# Fitting a nanobody to a DUF4248 protein

How does a binder grip a surface where oily and charged groups lie side by side? That is the problem posed by this site on a DUF4248 domain-containing protein from Bacteroidaceae, whose helices and loops mix aromatic and aliphatic side chains with arginine, lysine and glutamate. Covering nonpolar surface is generally favorable, but taking water away from a charge is costly unless a partner replaces it.

The target sequence: MKKEEETFAIRTYDKAELASLYCPGREPGAALQNLYRWIRRIPRLTEELNATGYNKYRHCYLKQEVEIIVKYLGEP

The starting nanobody: QLQLVESGGGLVQAGGSMRLSCAASRNISDLITGWHRQAPGKQRELVAKIALGITLYADSVKGRFTISRDNTKNTVYLQMNSLKVEDTAVYYCAAFESDVRQTYWGQGTQVTVSS

The predicted pose of the binder on its target:
């Protein structure tokens, strides 16, 4: 059934929300730490994020930031 | 437009090793490729990804599994060592083509780890 298949949408996400999509079944804080680790391992990803004026203290990734993350990590 | 075919799964005793292969129908050098797995009653989870010389692993398999890719054979591999009963799942090959935002999935190969 098409309604049972979730397609990933590029939009603003809470950081823990996006991390839980990448790391399902993990406690949200642990999922977020894992996503941070993956992003830091990819220097070009970090560079592109920072070029957008990325605010690491914000609780969400904006649509443009999600586009960049997906460019390097693929969809969850 | 891209077909992925997994092979190499089967039954193995805990502590053993197994190598999965994923043959792609065309060149995959510019794609993000990887492995996911789904155990009965659980959500599908990322196991490993490889692109542009960078590898990423789920914490549960880090140090035990190794992903690699041979672009001349259009093939992605997953070497699984020190297998545990918890690794029992259907393993899916995946490829992501960012230009068209398309994810391609293989049919899956069963891996069963017995104690």
């Amino acid at each position: 059934m098409k309604k049972e298949e979730e397609t990933f949408a590029i939009r603003t996400y809470d950081k823990a929300e996006l991390a839980s999509l990448y790391c399902p079944g993990r406690e949200p804080g642990a999922a977020l730490q894992n996503l941070y680790r993956w992003i830091r391992r990819i220097p070009r990803l970090t560079e592109e994020l920072n070029a957008t004026g990325y605010n690491k203290y914000r609780h969400c990734y904006l649509k443009q930031e999600v586009e960049i993350i997906v460019k390097y990590l693929g969809e969850p | 437009q891209l077909q992925l075919v997994e092979s190499g799964g089967g039954l193995v005793q805990a502590g053993g090793s197994m190598r999965l292969s994923c043959a792609a129908s065309r060149n995959i050098s510019d794609l993000i490729t990887g492995w996911h797995r789904q155990a009965p009653g659980k959500q599908r989870e990322l196991v490993a990804k490889i692109a542009l010389g960078i590898t990423l692993y789920a914490d549960s398999v880090k140090g035990r599994f190794t992903i690699s890719r041979d672009n001349t054979k259009n093939t992605v591999y997953l070497q699984m060592n020190s297998l545990k009963v918890e690794d029992t799942a259907v393993y899916y090959c995946a490829a992501f083509e960012s230009d068209v935002r398309q994810t391609y999935w293989g049919q899956g190969t069963q891996v069963t780890v017995s104690s």

Every structure and binding outcome here is computed, and none comes from a measurement. Residues are numbered sequentially along each chain, without an antibody numbering scheme, and CDR1, CDR2 and CDR3 are the nanobody's variable loops. Each round modifies the running best, initially the starting design, and is compared with it.

## Round 1: Y57L

What happens when Y57L trades an aromatic ring in CDR2 for a smaller, branched side chain?

Prediction: Binding is expected to stay about the same, so the running best stands. Tyrosine and leucine both only graze the target's Trp38, which suggests the ring contributes little. Elsewhere, binder Ile54 gains packing on target Arg41, while binder Gln43 leaves target Pro24 and binder Asp59 loses its salt bridge to target Arg37.

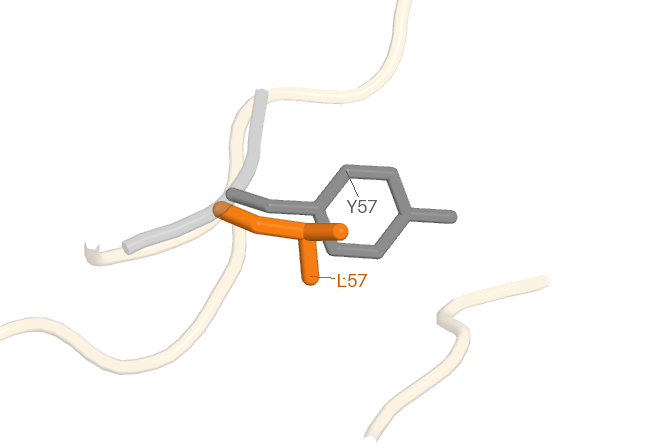
Y57L, with the old side chain gray and the new one orange; target residues, blue in close-ups, are too distant to appear here. These views use one predicted model apiece and draw its polar contacts as dashes; only those that persist from model to model count as bonds in the text.

## Round 2: T103I

How does the design respond when T103I makes a small polar residue in CDR3 hydrophobic?

Prediction: It is predicted to bind more weakly, and threonine stays. Binder Thr103 lightly brushes target Glu75, whereas the variant cannot be placed reliably on the target. A hydroxyl plausibly makes a better neighbor for a carboxylate than a hydrocarbon does.

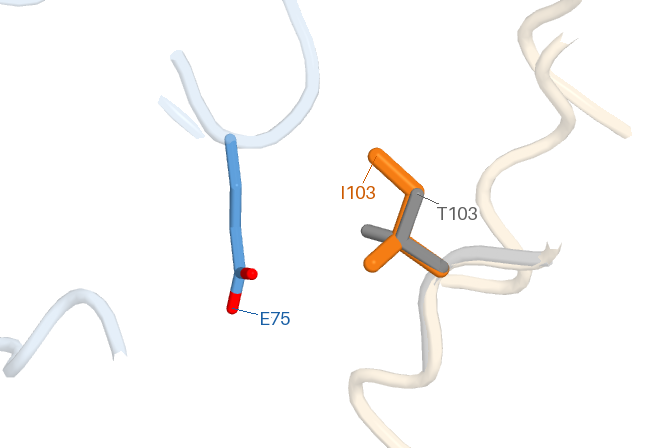
T103I laid onto the earlier pose, beside target Glu75.

## Round 3: F96Y

F96Y adds a single hydroxyl to a CDR3 ring. Does so small a change register?

Prediction: The variant is predicted to bind more weakly and is set aside. Binder Phe96 lies against target Val70, Gly74 and Glu75, but with tyrosine this design has no dependable binding arrangement. The contacts do not explain why.

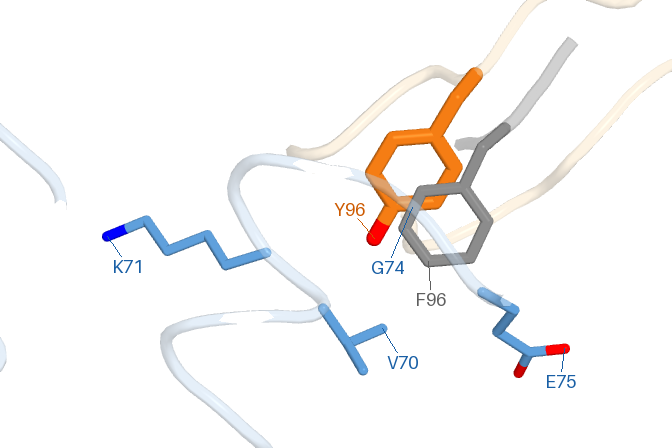
F96Y with target Val70, Lys71, Gly74 and Glu75.

## Round 4: L56N

What follows when L56N keeps roughly the size of a CDR2 side chain but makes it polar?

Prediction: Weaker binding is predicted, so leucine remains. Binder Leu56 rests against target Trp38 and Arg41, and the asparagine variant finds no convincing fit. An amide is probably a poor substitute for hydrocarbon beside an indole ring and the aliphatic stem of an arginine.

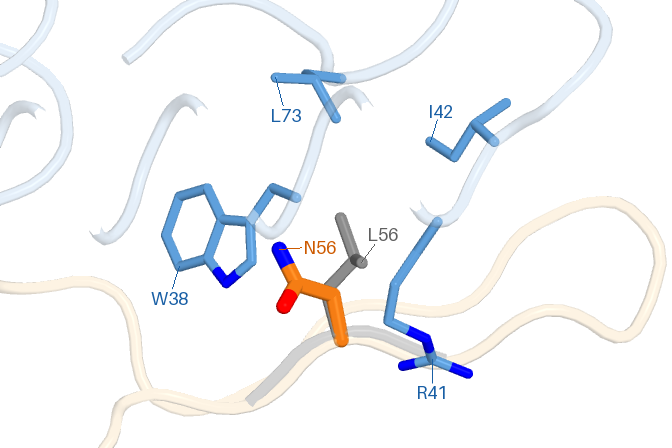
L56N laid onto the earlier pose, among target Trp38, Arg41, Ile42 and Leu73.

## Round 5: L56W and F96N

Suppose L56W puts an aromatic side chain into CDR2 while F96N takes one out of CDR3. What is the net effect?

Prediction: The double variant is predicted to bind more weakly and is dropped. Binder Leu56 covers target Trp38 and Arg41, and binder Phe96 covers target Val70, Gly74 and Glu75. With both replaced, the pose is uncertain. Crowding at one position or lost packing at the other could be responsible.

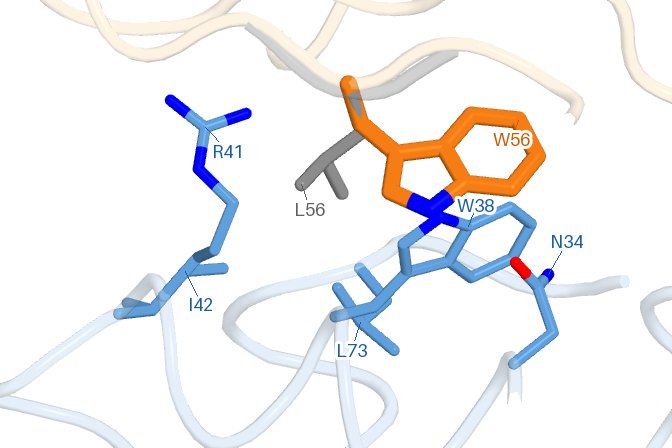
L56W laid onto the earlier pose, near target Asn34, Trp38, Arg41, Ile42 and Leu73.

## Round 6: I32W

What does the largest side chain do in CDR1, where I32W introduces it?

Prediction: This design is predicted to bind more weakly, leaving the running best unchanged. Binder Ile32 nestles against target Tyr72 and Leu73, while the tryptophan variant has no trustworthy placement. There may be too little room for an indole at the end of this target helix.

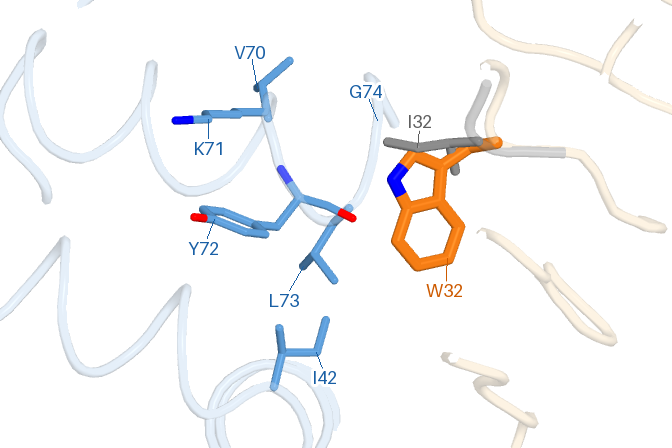
I32W with target Ile42 and the stretch from Val70 to Gly74.

## Round 7: R101I

R101I exchanges a long, charged CDR3 residue for a compact hydrophobic one. Which does the site prefer?

Prediction: With isoleucine the nanobody is predicted to bind more weakly, so arginine stays. Binder Arg101 leans on target Ile10, and the variant's contacts cannot be assigned with confidence. Although that partner is nonpolar, arginine's reach or charge may supply something isoleucine lacks.

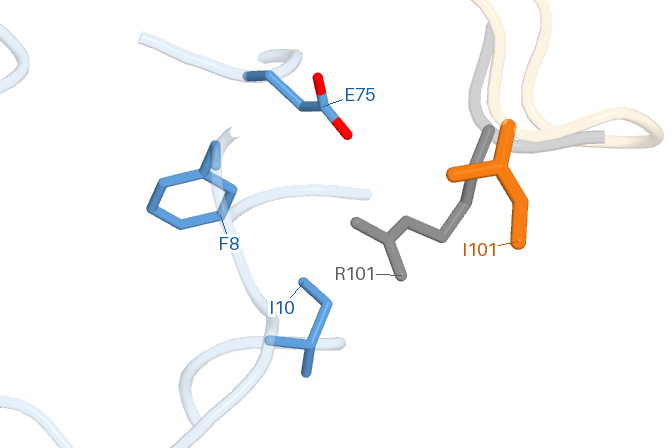
R101I laid onto the earlier pose, with target Phe8, Ile10 and Glu75.

## Round 8: K49Y and T55W

What comes of making two CDR2 positions aromatic through K49Y and T55W?

Prediction: Modelled binding weakens, and neither replacement is kept. Binder Lys49 packs against target Leu73 and hydrogen-bonds to its backbone, while the backbone of binder Thr55 bonds to target Arg41. The variant yields no reliable complex. Losing the lysine's amine or adding bulk might explain this, but the two replacements cannot be judged separately.

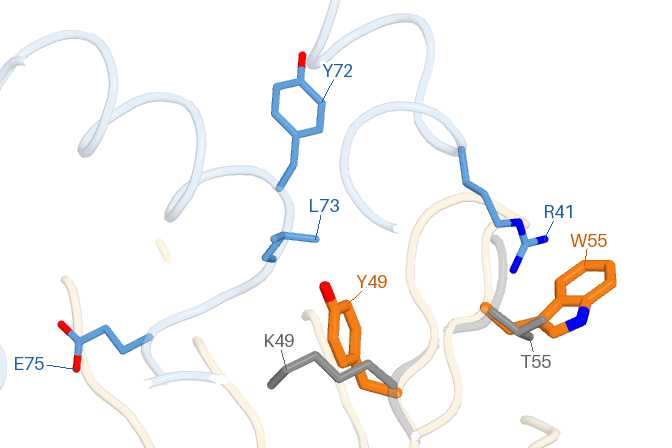
K49Y and T55W laid onto the earlier pose, with target Arg41, Tyr72, Leu73 and Glu75.

## Round 9: I32D and F96K

I32D puts a negative charge in CDR1, and F96K a positive one in CDR3. How does a mixed surface receive them?

Prediction: The charged design is predicted to bind more weakly and goes no further. The original residues together cover target Val70 and Tyr72 through Glu75, and no credible pose emerges for their replacements. The cost of burying charge there is a likely cause, though either position could dominate.

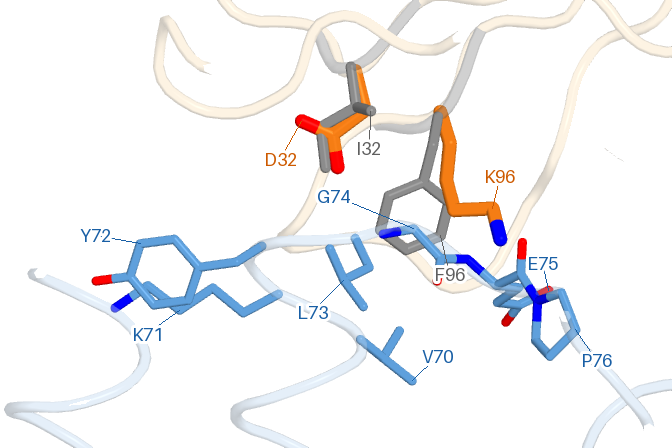
I32D and F96K laid onto the earlier pose, along target Val70 to Pro76.

## Round 10: L56A

What if L56A keeps this CDR2 position nonpolar but trims it to a methyl group?

Prediction: The trimmed variant is predicted to bind more weakly, and leucine is retained. Its packing on target Trp38 and Arg41 gives way to an unresolved pose. Taken with asparagine, alanine suggests that the position needs both nonpolar character and enough length to reach its partners.

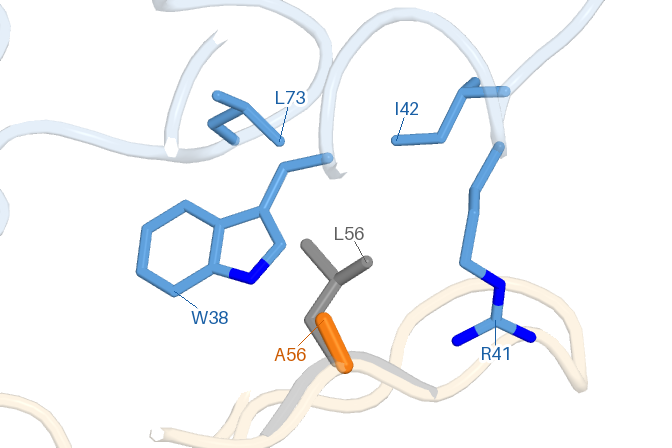
L56A laid onto the earlier pose, among target Trp38, Arg41, Ile42 and Leu73.

## Round 11: I54L

Does it matter where a CDR2 side chain branches, the only thing I54L changes?

Prediction: Computed binding is essentially unchanged, and isoleucine stays. Binder Ile54 skims target Arg41 and Ile42, whereas leucine settles against Ile42. Binder Ser98 also meets target Lys71, but the backbone hydrogen bond from binder Thr55 to target Arg41 disappears. The gains and the loss may cancel.

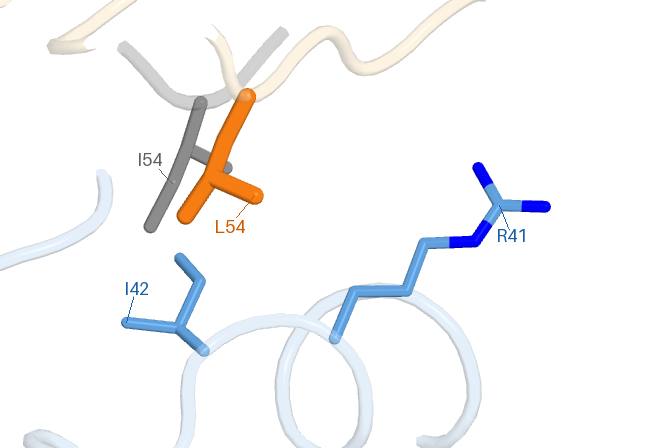
I54L beside target Arg41 and Ile42.

## Round 12: L52E

What is the effect of L52E, which turns a hydrophobic CDR2 residue into an acid?

Prediction: The design is predicted to bind more tightly and becomes the running best. Neither leucine nor glutamate holds a steady contact with the target, so direct interactions do not account for the gain. Nearby, binder Ile54 now packs against target Arg41. A small loop adjustment or longer-range attraction to the site's arginines is possible.

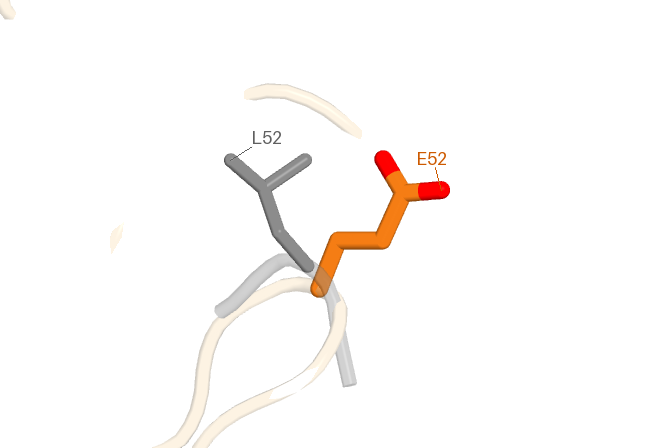
L52E, with no target residue near enough to be drawn.

## Round 13: I32Y

With binder Glu52 in place, how does I32Y, a phenol ring in CDR1, fare?

Prediction: It is predicted to bind far more weakly and is discarded. Isoleucine fits against target Tyr72 and Leu73, but the tyrosine variant cannot be positioned with any assurance. Tryptophan and tyrosine together suggest that this spot has little tolerance for large rings.

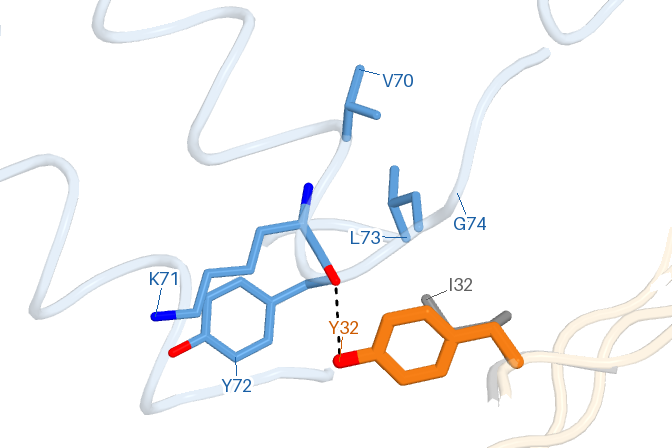
I32Y alongside target Val70 to Gly74.

## Round 14: T103R

T103R brings a long, positively charged side chain into CDR3. What would you expect?

Prediction: The variant is predicted to bind more weakly, so threonine remains. In the running best, binder Thr103 hydrogen-bonds to target Glu75. Arginine lies against that glutamate without forming a salt bridge and bonds to the backbone of target Pro76, while binder Ile54 loses its packing on target Arg41. A well-placed hydroxyl seems to serve better here than an opposite charge.

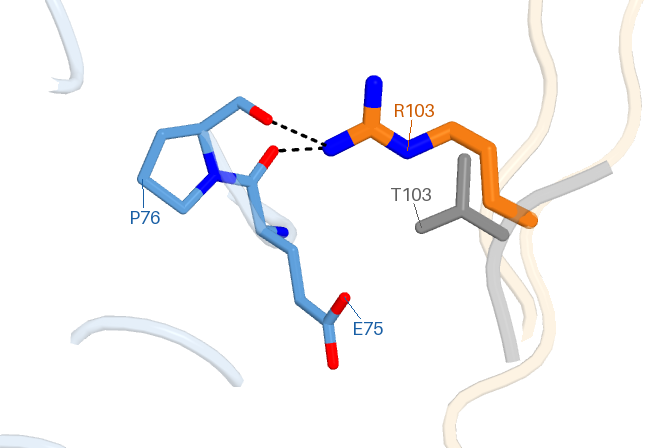
T103R with target Glu75 and Pro76.

## Round 15: I32V and E97D

What happens when I32V in CDR1 and E97D in CDR3 each shorten a side chain by one carbon?

Prediction: The resulting design is predicted to bind more tightly, and both replacements enter the running best. Binder Val32 keeps isoleucine's contact with target Leu73 but exchanges Tyr72 for Gly74. Neither acid at binder position 97 touches the target steadily. Binder Lys62 also comes near target Arg37, a normally unfavorable pairing of like charges. Valine may fit more neatly, but an indirect effect of aspartate cannot be excluded.

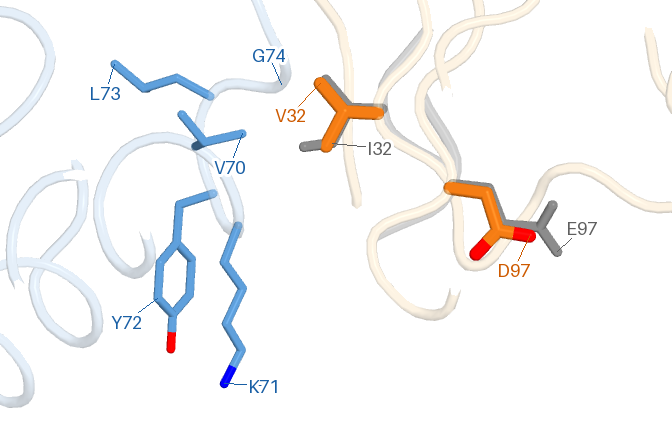
I32V and E97D with target Val70 to Gly74.

## Round 16: F96M

How does a flexible hydrophobic chain compare with a flat ring when F96M alters CDR3?

Prediction: With methionine, the design is predicted to bind far more weakly, and the running best holds. Binder Met96 still reaches target Val70 and Gly74 but lacks the ring's contact with Glu75. Binder Arg101 loses packing it had on target Glu67, and binder Lys62 moves away from target Arg37. A broad, rigid face probably covers this stretch better than a thin chain.

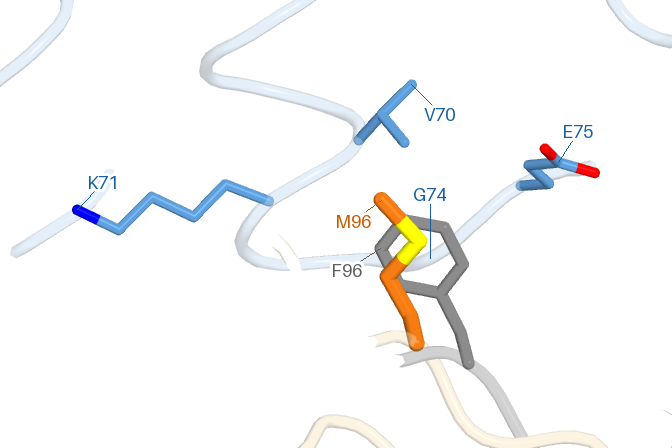
F96M with target Val70, Lys71, Gly74 and Glu75.

## Round 17: F96Y

What does F96Y do in CDR3 of a design that now carries L52E, I32V and E97D?

Prediction: This time the variant is predicted to bind more tightly, and it takes over as the running best. Tyrosine covers the same target residues as phenylalanine, Val70, Gly74 and Glu75, so no new contact explains the gain. The contrast with round 3 suggests that a replacement's value depends on the surrounding sequence, though which earlier change matters is unknown.

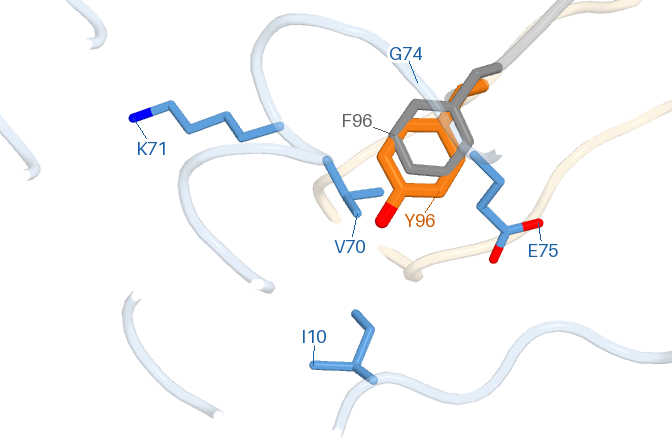
F96Y with target Ile10, Val70, Lys71, Gly74 and Glu75.

## Round 18: T55P

T55P locks part of the CDR2 backbone into a ring. Which way does the prediction go?

Prediction: The proline design is predicted to bind more tightly and is carried forward. The backbone hydrogen bond to target Arg41 survives, as is possible because proline retains its carbonyl. Binder Glu52 now forms a salt bridge with target Arg44 and packs against target Ile42 and Tyr72, although binder Lys49 stops packing on target Leu73. Proline may favor a loop shape that presents the glutamate to these partners.

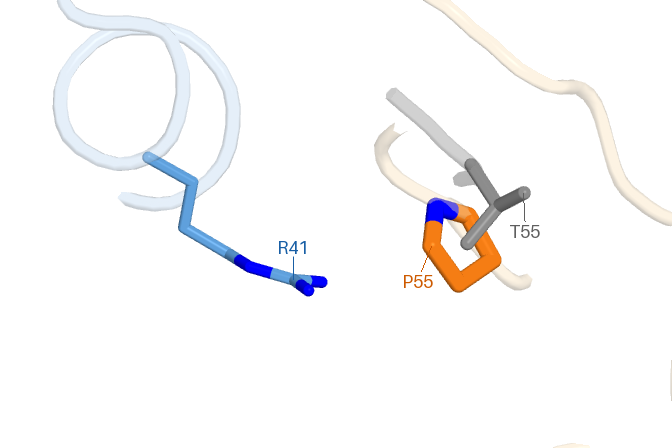
T55P beside target Arg41.

## Round 19: L56G

What results when L56G removes the side chain next to that proline, freeing the CDR2 backbone?

Prediction: The nanobody is predicted to bind more weakly, so leucine stays. The binder adopts a different pose, in which Gly56 only brushes target Cys23, Asn34 and Trp38, in place of leucine's packing on Trp38 and Arg41. This supports the idea that leucine helps anchor the binder's orientation.

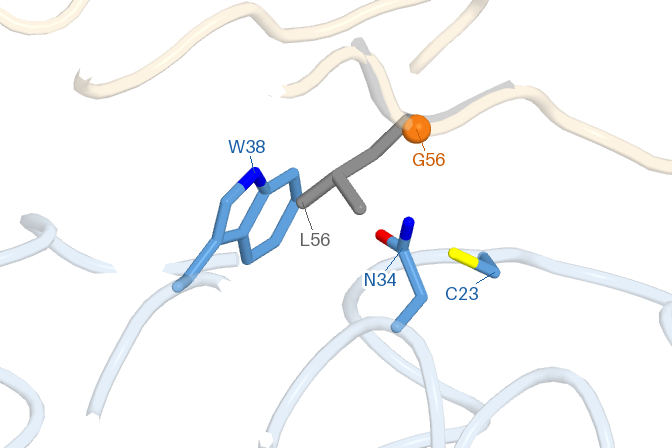
L56G, with the old binder laid onto the new pose, near target Cys23, Asn34 and Trp38.

## The design with I32V, L52E, T55P, F96Y and E97D

The overall best is the design from round 18, which is predicted to bind far more tightly than the starting nanobody.

Its sequence: QLQLVESGGGLVQAGGSMRLSCAASRNISDLVTGWHRQAPGKQRELVAKIAEGIPLYADSVKGRFTISRDNTKNTVYLQMNSLKVEDTAVYYCAAYDSDVRQTYWGQGTQVTVSS

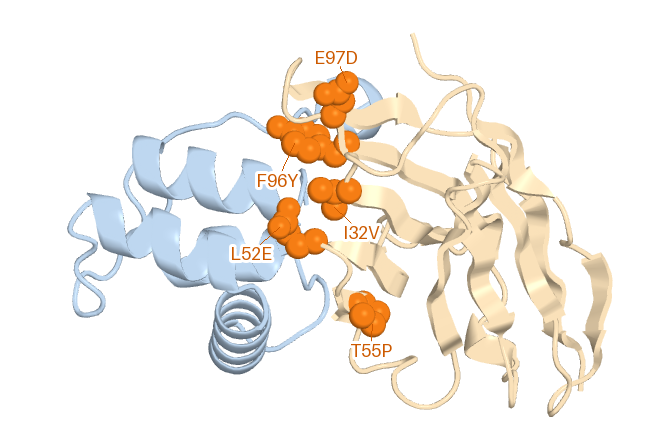
The whole final complex, with the target pale blue, the binder pale orange and the side chains that differ from the start as orange spheres.

## What does this target want from a binder?

The predictions favor closely sized, largely nonpolar side chains at three binder positions. Position 56 suits leucine against target Trp38 and Arg41, with framework Leu46 also covering that tryptophan. Position 32 suits a compact branched residue, here valine against target Leu73 and Gly74. Position 96 suits an aromatic ring over target Val70, Gly74 and Glu75, with tyrosine preferred only in the later sequence.

Around them, the predictions favor well-placed polar groups. Binder Glu52 and Asp59 pair with target Arg44 and Arg26, respectively. Binder Lys49 bonds to the target backbone at Leu73 and Glu75, and binder Thr103 bonds to that same glutamate. Binder Pro55 keeps a backbone bond to target Arg41 and may organize CDR2. Further packing comes from binder Ile54 on target Arg41 and Ile42, and binder Ser98 on target Lys71.

On the binder, the predictions argue against large rings at position 32, a smaller or polar residue at 56, methionine at 96, isoleucine at 101, and isoleucine or arginine at 103. Charges at 32 and 96, aromatics at 49 and 55, and tryptophan at 56 with asparagine at 96 are disfavored as pairs, with no verdict on each replacement alone.